Antibody design review: an Fv against a LysR-type HTH domain protein

The target is an HTH lysR-type domain-containing protein from Chloroflexota, belonging to a family of bacterial transcription regulators that bind DNA through a helix-turn-helix.

Target sequence: MELRQLISFYHVARLRSVSKAARTLELGQPTVTTHLRKLEDEFDIVLFDRIKRPIQLTSEGSTLLELVTPVIQAVDTLKNPKRTTASAEDHS

The binder is an antibody Fv. H: marks its heavy chain and L: its light chain; residues without a prefix belong to the target. Numbering runs sequentially along each chain.

Starting design, heavy then light chain: VH: EVKLVESGGGLVAPGGSLKLSCAASGFTVSSNNMSWVRQTPEKRLEWVAYINGILNLIYYPDTVKGRFTISRDNAKNTLYLQMSSLKSEDTAIYYCIRIGPEDSYWGQGTTLTVSS VL: DVLMTQTPLSLPVSLGDQASISCRSSQTLLDFYGDFRLEWYLQKPGQSPKLLIYRGSDRYSGVPDRFSGSGSGTDFTLKISRVEAEDLGVYYCFQSFYFPRTFGGGTKLEIK

Folding the sequences together gives this model.
Amino acid sequence: MELRQLISFYHVARLRSVSKAARTLELGQPTVTTHLRKLEDEFDIVLFDRIKRPIQLTSEGSTLLELVTPVIQAVDTLKNPKRTTASAEDHS
Amino acid sequence: EVKLVESGGGLVAPGGSLKLSCAASGFTVSSNNMSWVRQTPEKRLEWVAYINGILNLIYYPDTVKGRFTISRDNAKNTLYLQMSSLKSEDTAIYYCIRIGPEDSYWGQGTTLTVSS
Amino acid sequence: DVLMTQTPLSLPVSLGDQASISCRSSQTLLDFYGDFRLEWYLQKPGQSPKLLIYRGSDRYSGVPDRFSGSGSGTDFTLKISRVEAEDLGVYYCFQSFYFPRTFGGGTKLEIK
């Protein structure tokens, strides 16, 4: 299990599109698909119902998304610390 | 080297209870996907319990749901199958299985006989 | 529950023959990525089952290339190009796509 795989899963799940996730991550669609496949194999579960529009999570996929979301948000905070500066606006 | 050793099988009267153990080495039970599969005297294979190591998802078929409980002890690196309200049709060899993405490791099995 | 139907129940062969075993599932085993969630196991006398094929066609490490798996959605075939004495035993197909996970009834490969 690698962080890149979890990030790909997170974006595909939230954007409901492999292509949109790939563009957001600046990756090829085959790379995103490979990340999802490896993650699914490691957890030994099915994360997405089938190739449909829009893509839908299974119940197991929704469980993983709940667990992964705090991890991804923590990583995003590390990369973009300026998002946490709300207290600097006393006179607003 | 992955190794799985089942124990705790034996002879039990109908309605009785028994706990099977599966001692694991070469991997950590708490972070791996594990299953119990039984083989009946007629050589049929039946899946009877599953635990997902990371997500803690637990599944049973209807034939054992409510009577069997899969669990693990991380300190002992051991998987368990607690069985209760045993019936003659539960007579089988019980295998412990570690499930990987490209492999499947089975123990040698332990035999449960449910008979008067 | 997904029913897994194997045919034949018994397959008598001579050493060196080609053998073919069929497995049919009541539901498609094709996943999101185009892989089949189907496995083949061999149980030799006195042993636990051993994995031969995963994802419908991928050989497990150390499995000879005379074993090949193929299939489409619901219909799967295991072929043995030249049967050897070590190949004798009972073959099971298994689906890992749906819960409850289910096995086929088995096919006994035996000498004529």
């Amino acid at each position: 299990m690698e962080l890149r795989q979890l990030i790909s899963f997170y974006h595909v799940a939230r954007l409901r599109s492999v292509s949109k996730a790939a563009r957001t991550l600046e990756l090829g669609q085959p790379t995103v698909t490979t990340h999802l496949r490896k993650l699914e194999d490691e957890f030994d579960i099915v994360l997405f119902d089938r190739i449909k529009r829009p893509i839908q999570l299974t119940s197991e996929g929704s469980t993983l998304l709940e667990l992964v979301t705090p991890v991804i948000q923590a990583v995003d905070t590390l990369k973009n610390p300026k998002r946490t500066t709300a207290s600097a606006e006393d006179h607003s | 080297e992955v190794k799985l050793v089942e124990s705790g099988g034996g002879l039990v009267a109908p309605g009785g209870s028994l706990k099977l153990s599966c001692a694991a080495s070469g991997f950590t039970v708490s972070s791996n996907n594990m299953s119990w599969v039984r083989q009946t005297p007629e050589k049929r294979l039946e899946w009877v319990a599953y635990i997902n190591g990371i997500l803690n998802l637990i599944y049973y078929p209807d034939t054992v749901k409510g009577r069997f409980t899969i669990s693990r002890d991380n300190a002992k690196n051991t998987l368990y199958l607690q069985m209760s309200s045993l019936k003659s049709e539960d007579t089988a060899i019980y295998y412990c299985i570690r499930i990987g993405p490209e492999d499947s490791y089975w123990g040698q099995g332990t035999t449960l006989t449910v008979s008067s | 529950d997904v029913l897994m139907t194997q045919t034949p129940l018994s397959l008598p062969v001579s050493l060196g023959d080609q053998a073919s075993i069929s497995c049919r599932s009541s539901q498609t085993l094709l996943d999101f990525y185009g892989d089949f969630r189907l496995e083949w196991y061999l149980q030799k006398p006195g042993q636990s089952p051993k994995l031969l094929i995963y994802r419908g066609s991928d050989r497990y490490s150390g499995v000879p290339d005379r074993f090949s798996g193929s299939g489409s959605g619901t219909d799967f075939t295991l072929k043995i190009s030249r049967v050897e004495a070590e190949d004798l035993g009972v073959y099971y197909c298994f689906q890992s796509f749906y819960f409850p996970r289910t096995f086929g009834g088995g096919t006994k490969l035996e000498i004529k």

The structures and the shifts in binding described here are computed by a structure prediction model; none has been measured in the lab.

In the starting model, the antibody sits over the acidic stretch Glu40 to Asp44, the loop that follows it, and nearby helix faces. The heavy chain covers Glu42 to Ile45 and reaches Glu60. H:Asn33, H:Tyr50 and H:Asn52 hydrogen-bond along the stretch, while H:Ile54 and H:Leu55 rest on Phe43. The light chain takes the other side: L:Tyr33 lies across Thr33, Leu36, Arg37 and Glu40, L:Arg37, L:Arg55 and L:Arg101 pair with acidic residues, and L:Asp35 pairs with Arg37. L:Asp31 sits close to Glu40, a like charge. This design is the first baseline.

1. The first candidate changes L:tyrosine 33 to histidine. The tyrosine packs against Thr33, Leu36, Arg37 and Glu40, and its side chain hydrogen-bonds to Glu40 and to the backbone of Leu36. The modelled interaction stays about as strong, and the baseline keeps tyrosine. Histidine still contacts Thr33, Leu36 and Arg37 and hydrogen-bonds to Glu40, but the links to the backbone of Leu36 and from its own backbone to Arg37 disappear. Probably a smaller polar ring preserves enough of the original role.

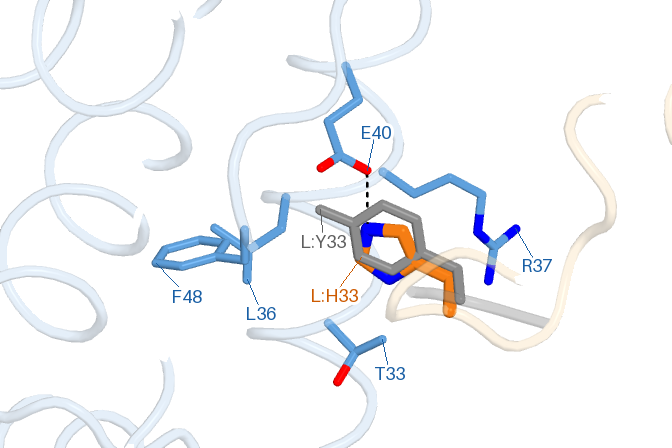
Close-up of L:tyrosine 33 to histidine, old side chain gray and new one orange, with target residues including Thr33, Leu36, Arg37 and Glu40 in blue. Each close-up shows one of several predicted models, with close polar atoms joined by dashes; the discussion ignores those that don't recur across predictions.

2. Next comes L:phenylalanine 97 to leucine. The phenylalanine packs on Val46, in the loop after the acidic stretch. This candidate is expected to be a far weaker binder, so phenylalanine stays. The model gives no reliable placement for the leucine. Both residues are hydrophobic, so the loss may reflect the missing aromatic ring.

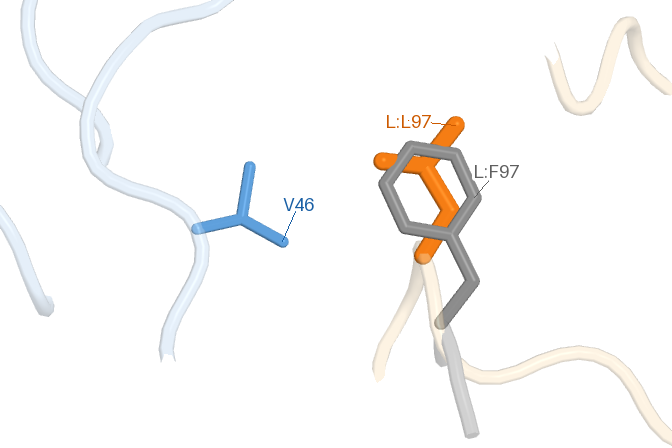
Close-up of L:phenylalanine 97 to leucine beside target Val46.

3. This candidate changes H:isoleucine 54 to leucine. The isoleucine packs on Phe43. The modelled interface neither improves nor deteriorates appreciably, and the baseline is unchanged. Leucine rests on Phe43 too, which fits a swap between hydrophobic side chains of equal size.

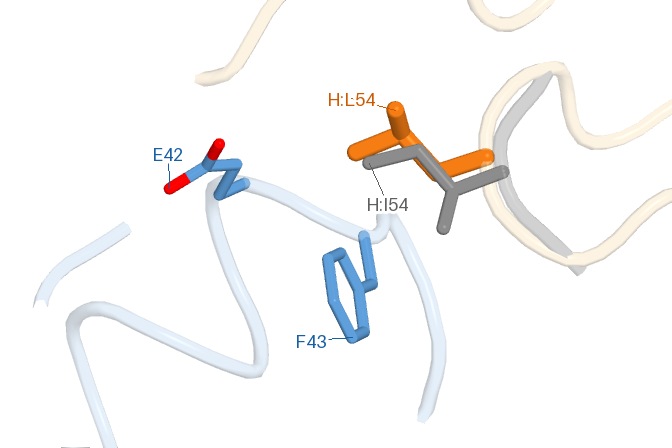
Close-up of H:isoleucine 54 to leucine, with target Glu42 and Phe43.

4. The change here is L:arginine 101 to methionine. The arginine forms a salt bridge with Asp44 and hydrogen-bonds to that residue's backbone. The change is expected to hurt badly, and arginine is retained. Methionine's position cannot be modelled with confidence. Having no charge, it cannot replace the salt bridge, which is the likely cause.

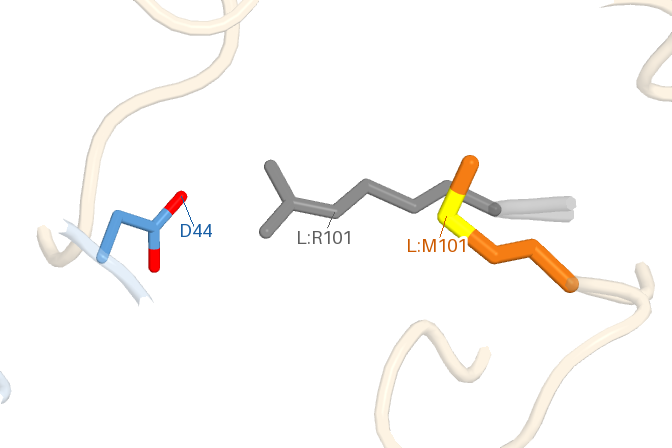
Close-up of L:arginine 101 to methionine at target Asp44.

5. L:tyrosine 33 is changed to tryptophan, at the position that spans Thr33, Leu36, Arg37 and Glu40 in the baseline. The modelled interaction gets much weaker, and tyrosine remains. No dependable contacts can be read for the tryptophan. Its larger ring system may simply be too bulky for the space that tyrosine fills.

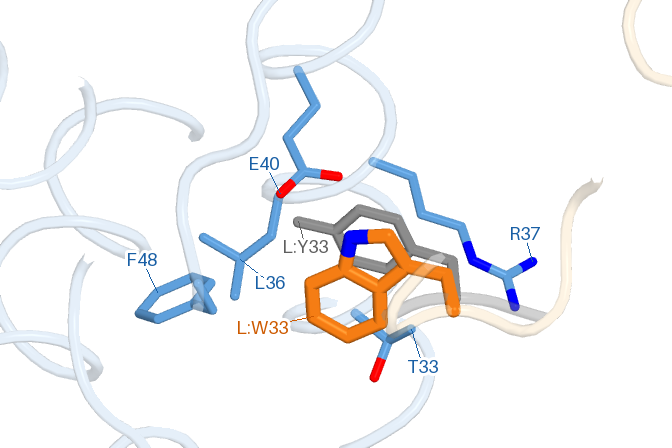
Close-up of L:tyrosine 33 to tryptophan, with target residues including Thr33, Leu36, Arg37 and Glu40.

6. In this candidate, H:proline 101 becomes leucine. The proline packs on Asp41, within the acidic stretch. The modelled interface deteriorates severely, and the change is not carried forward. Leucine's placement is too uncertain to interpret. One small contact with Asp41 does not explain so large a drop; the loss of proline's rigidity may contribute.

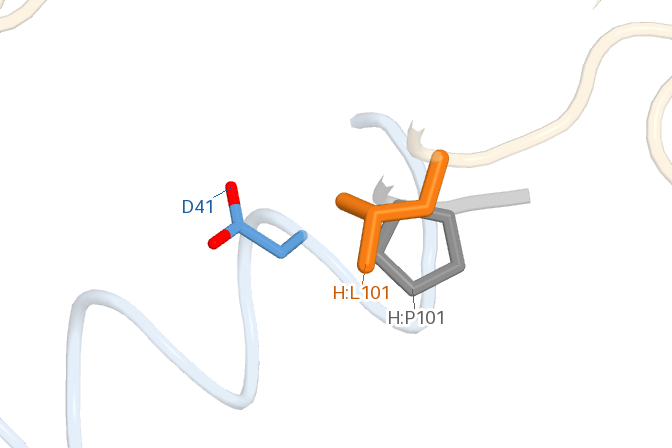
Close-up of H:proline 101 to leucine near target Asp41.

7. L:arginine 101 is changed to lysine, which keeps the positive charge facing Asp44. In the baseline, arginine both pairs with that aspartate and hydrogen-bonds to its backbone. The candidate is expected to be a much weaker binder, so arginine stays. The model does not settle the lysine in a trustworthy position. Charge alone seems insufficient here, perhaps because lysine has fewer hydrogen-bonding groups to serve both roles.

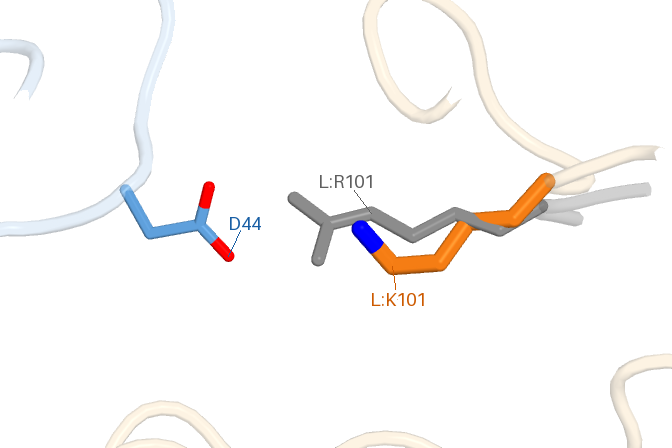
Close-up of L:arginine 101 to lysine at target Asp44.

8. The change is L:tyrosine 33 to isoleucine. Besides its packing, the tyrosine supplies side-chain hydrogen bonds to Glu40 and the backbone of Leu36. The modelled interaction becomes far weaker, leaving the baseline as it was. Where the isoleucine would sit is unclear. It has neither an aromatic ring nor a polar group, so it probably cannot stand in for tyrosine.

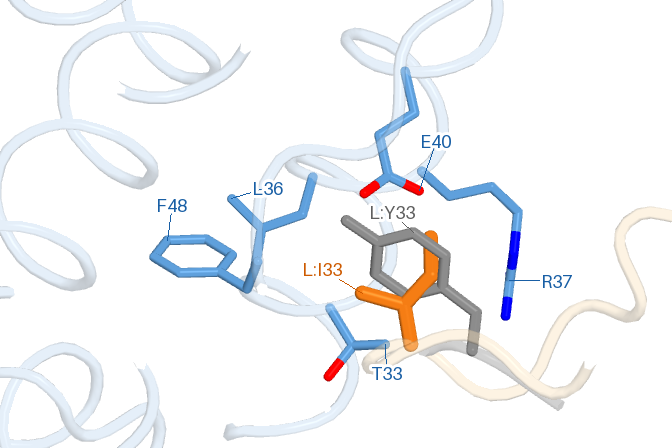
Close-up of L:tyrosine 33 to isoleucine, with target residues including Thr33, Leu36, Arg37 and Glu40.

9. Here L:tyrosine 33 becomes arginine, placing a positive charge where the tyrosine touches both acidic Glu40 and basic Arg37. This change is expected to hurt severely, and tyrosine is kept. The predicted arginine position is not firm enough to assign contacts. Repulsion from Arg37 is a plausible reason, despite the acidic neighbor.

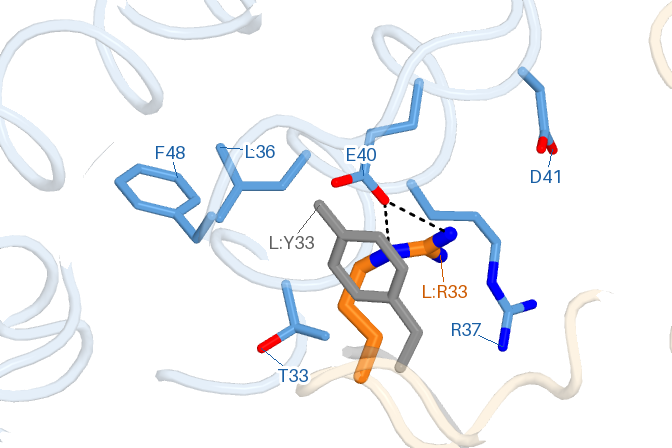
Close-up of L:arginine replacing tyrosine 33, with target residues including Arg37, Glu40 and Asp41.

10. This candidate changes H:tyrosine 50 to histidine. The tyrosine packs on Asp44 and hydrogen-bonds to both its side chain and its backbone. The modelled interface deteriorates sharply; the baseline retains tyrosine. Histidine has no clear pose in the model. Its smaller ring may not fill the place of tyrosine against Asp44.

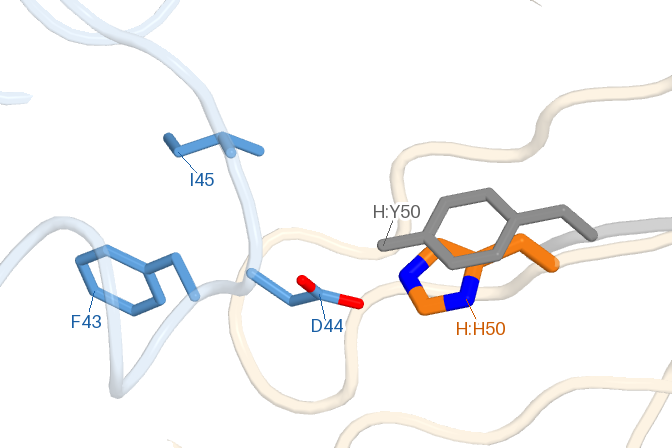
Close-up of H:tyrosine 50 to histidine, with target Phe43, Asp44 and Ile45.

11. H:asparagine 33 is changed to tryptophan. The asparagine hydrogen-bonds to the backbone of Glu42 and packs on Asp44. The candidate is expected to be a far weaker binder, and asparagine stays in place. The model yields no convincing arrangement for tryptophan. A side chain this much larger probably crowds the site.

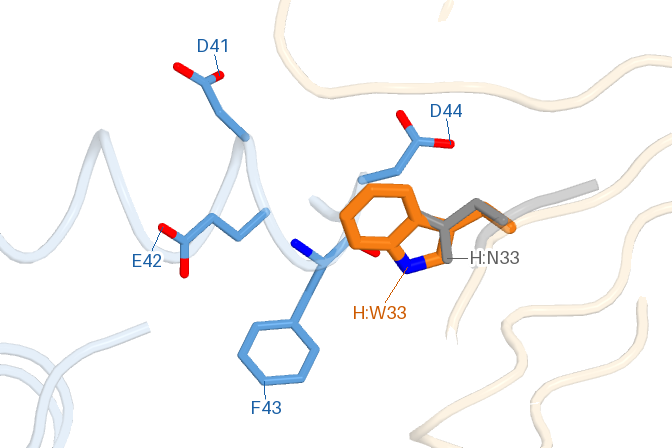
Close-up of H:asparagine 33 to tryptophan, with target Asp41, Glu42, Phe43 and Asp44.

12. The same residue, H:asparagine 33, is now changed to histidine. The starting contacts are again the hydrogen bond to the Glu42 backbone and packing on Asp44. The modelled interaction gets much stronger, and histidine 33 enters the baseline. It keeps both contacts and adds packing on Phe43, while H:Ile54 also reaches Glu42. A polar ring of moderate size seems to suit this spot, though these few added contacts do not fully account for the large gain.

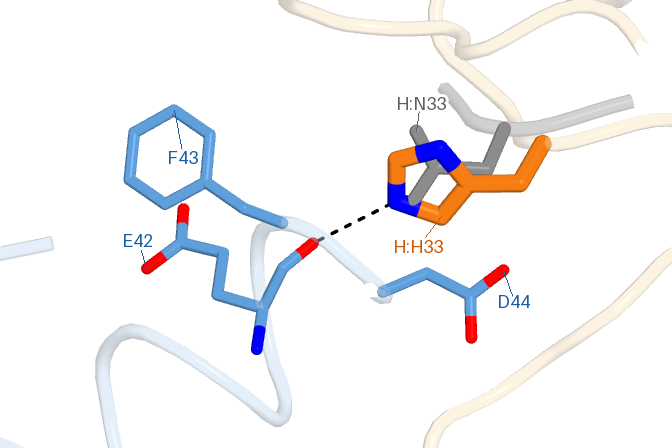
Close-up of H:asparagine 33 to histidine, with target Glu42, Phe43 and Asp44.

13. From the new baseline, H:histidine 33 is changed to tyrosine. The histidine hydrogen-bonds to the Glu42 backbone and packs on Phe43 and Asp44. The modelled interface deteriorates greatly, so histidine stays. Tyrosine nevertheless keeps those contacts and adds packing on Glu42. Elsewhere, H:Ile54 loses Glu42, H:Tyr59 loses its packing on Glu60, and the backbone of L:Tyr33 lets go of Arg37. Tyrosine's extra size may disturb its surroundings, but the contacts do not settle the matter.

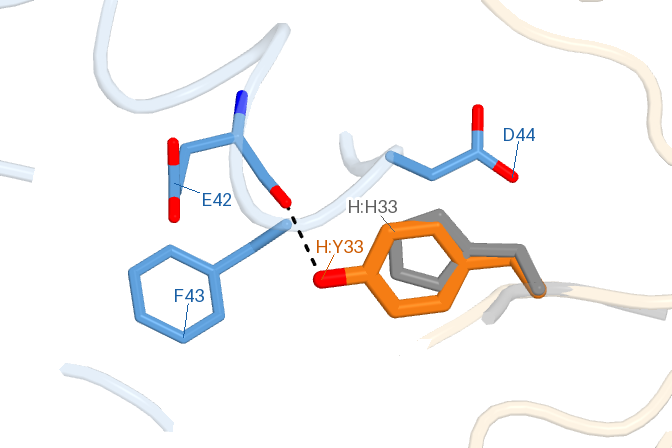
Close-up of H:histidine 33 to tyrosine, with target Glu42, Phe43 and Asp44.

14. L:phenylalanine 99 is changed to arginine. The phenylalanine makes only a marginal contact with Glu60. The change is expected to help, by a plain margin, and arginine 99 joins histidine 33 in the baseline. Its side chain forms a salt bridge with Glu60 and hydrogen-bonds to the backbone of Asp44; H:Leu55 also gains packing on Ile45. The likely benefit is a positive charge facing an acidic residue that phenylalanine scarcely used.

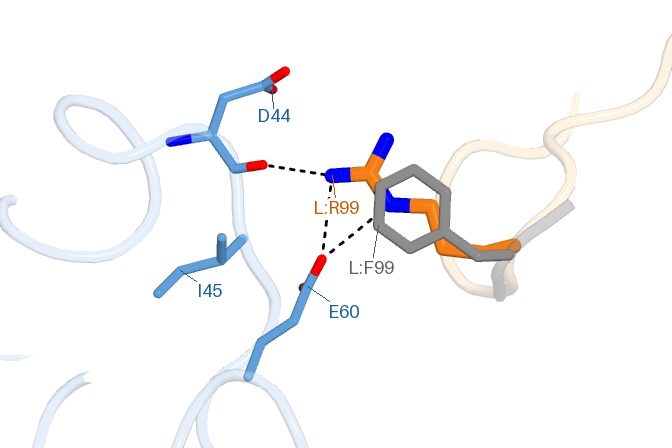
Close-up of L:phenylalanine 99 to arginine, with target Asp44, Ile45 and Glu60.

15. This candidate changes L:leucine 30 to glutamate. The leucine lies at the margin, with only slight contact to Arg50. The modelled interaction is essentially unchanged, and leucine is kept. Glutamate touches Arg50 just as lightly and forms no salt bridge, so the opposite charge apparently goes unused.

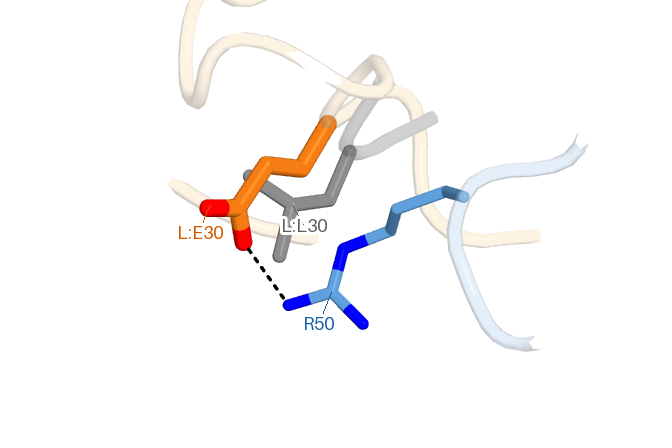
Close-up of L:leucine 30 to glutamate near target Arg50.

16. H:asparagine 52 is changed to arginine. The asparagine hydrogen-bonds to the backbone of Phe43. The candidate is expected to be a much weaker binder, and the baseline stands. Arginine keeps that bond, adds one to the Asp44 backbone and pairs with Glu60. Meanwhile H:Leu55 loses Ile45, H:Tyr59 loses its hydrogen bond to Glu60, and L:Arg101 loses its bond to the Asp44 backbone. The bulkier side chain probably displaces neighbors that already serve these residues.

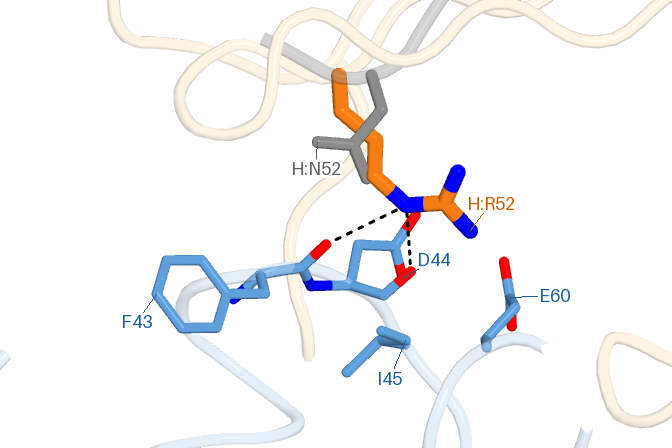
Close-up of H:asparagine 52 to arginine, with target Phe43, Asp44, Ile45 and Glu60.

17. In the current baseline, H:isoleucine 54 is changed to leucine. The isoleucine now packs on both Glu42 and Phe43. The modelled interface holds level, and isoleucine remains. Leucine makes the same two contacts, consistent with its matching size and hydrophobic character.

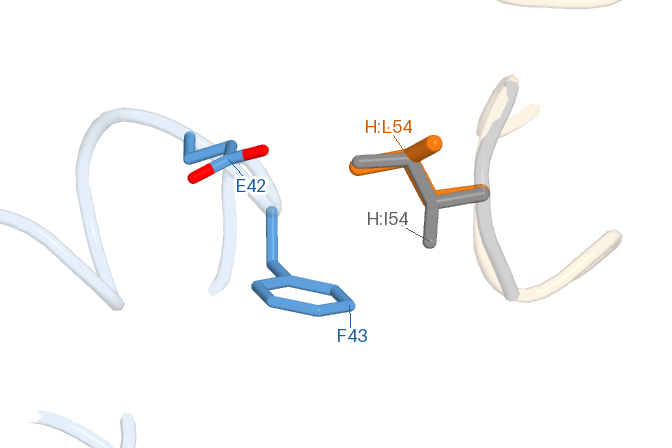
Close-up of H:isoleucine 54 to leucine in the updated baseline, with target Glu42 and Phe43.

18. The change is L:arginine 37 to lysine. The arginine forms a salt bridge with Glu40. The candidate is expected to bind about as well as the baseline, which keeps arginine. Lysine makes the same salt bridge, so a positive charge appears to be what matters at this position.

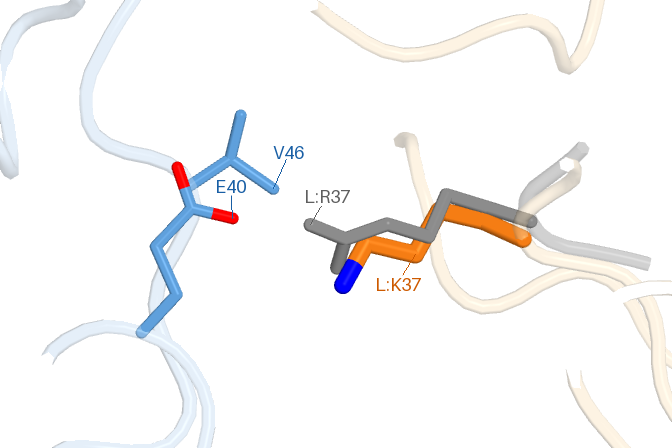
Close-up of L:arginine 37 to lysine, with target Glu40 and Val46.

The overall best design carries two changes from the start, H:asparagine 33 to histidine and L:phenylalanine 99 to arginine. It is expected to be a far stronger binder than the starting design, although its modelled interface is only moderately confident.

Final design, heavy then light chain: VH: EVKLVESGGGLVAPGGSLKLSCAASGFTVSSNHMSWVRQTPEKRLEWVAYINGILNLIYYPDTVKGRFTISRDNAKNTLYLQMSSLKSEDTAIYYCIRIGPEDSYWGQGTTLTVSS VL: DVLMTQTPLSLPVSLGDQASISCRSSQTLLDFYGDFRLEWYLQKPGQSPKLLIYRGSDRYSGVPDRFSGSGSGTDFTLKISRVEAEDLGVYYCFQSFYRPRTFGGGTKLEIK

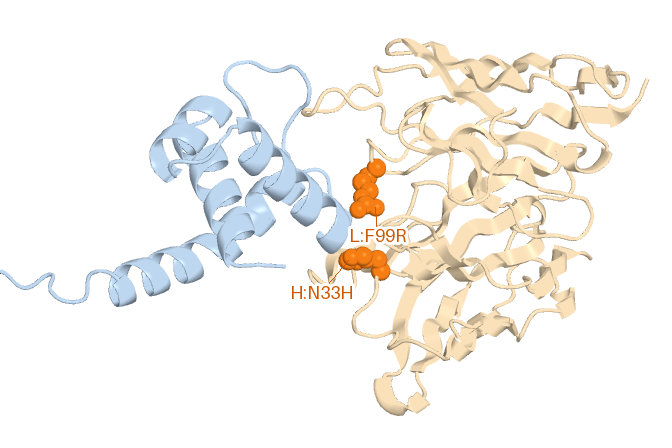
The whole final complex, target pale blue and binder pale orange, with the side chains that differ from the start shown as orange spheres.

What this target wants from a binder, as far as the predictions go, is a close fit along Glu42 to Asp44 with positive charges set against its acidic residues. At H:33 they favor histidine over asparagine, tyrosine and tryptophan: a polar side chain of moderate size. H:Tyr50 and H:Asn52 are best left alone, since histidine at the first and arginine at the second are both predicted to cost heavily. H:54 accepts isoleucine or leucine against Phe43.

On the light chain, the predictions favor arginine at 101, where neither lysine nor methionine suffices beside Asp44. Arginine at 99 is favored for reaching Glu60, while position 37 tolerates lysine as well as arginine opposite Glu40. Position 33 wants tyrosine, with histidine a near equal; tryptophan, isoleucine and arginine are all disfavored. Phenylalanine at L:97 and proline at H:101 are worth keeping, though each rests on a single failed substitution and the proline's role is unclear.

Avoid adding bulk where the fit is already close, and do not assume that another salt bridge will help: arginine at H:52 gains one with Glu60 and is still predicted to lose. At the margin, L:30 offers little either way. The like charge between L:Asp31 and Glu40 remains untested.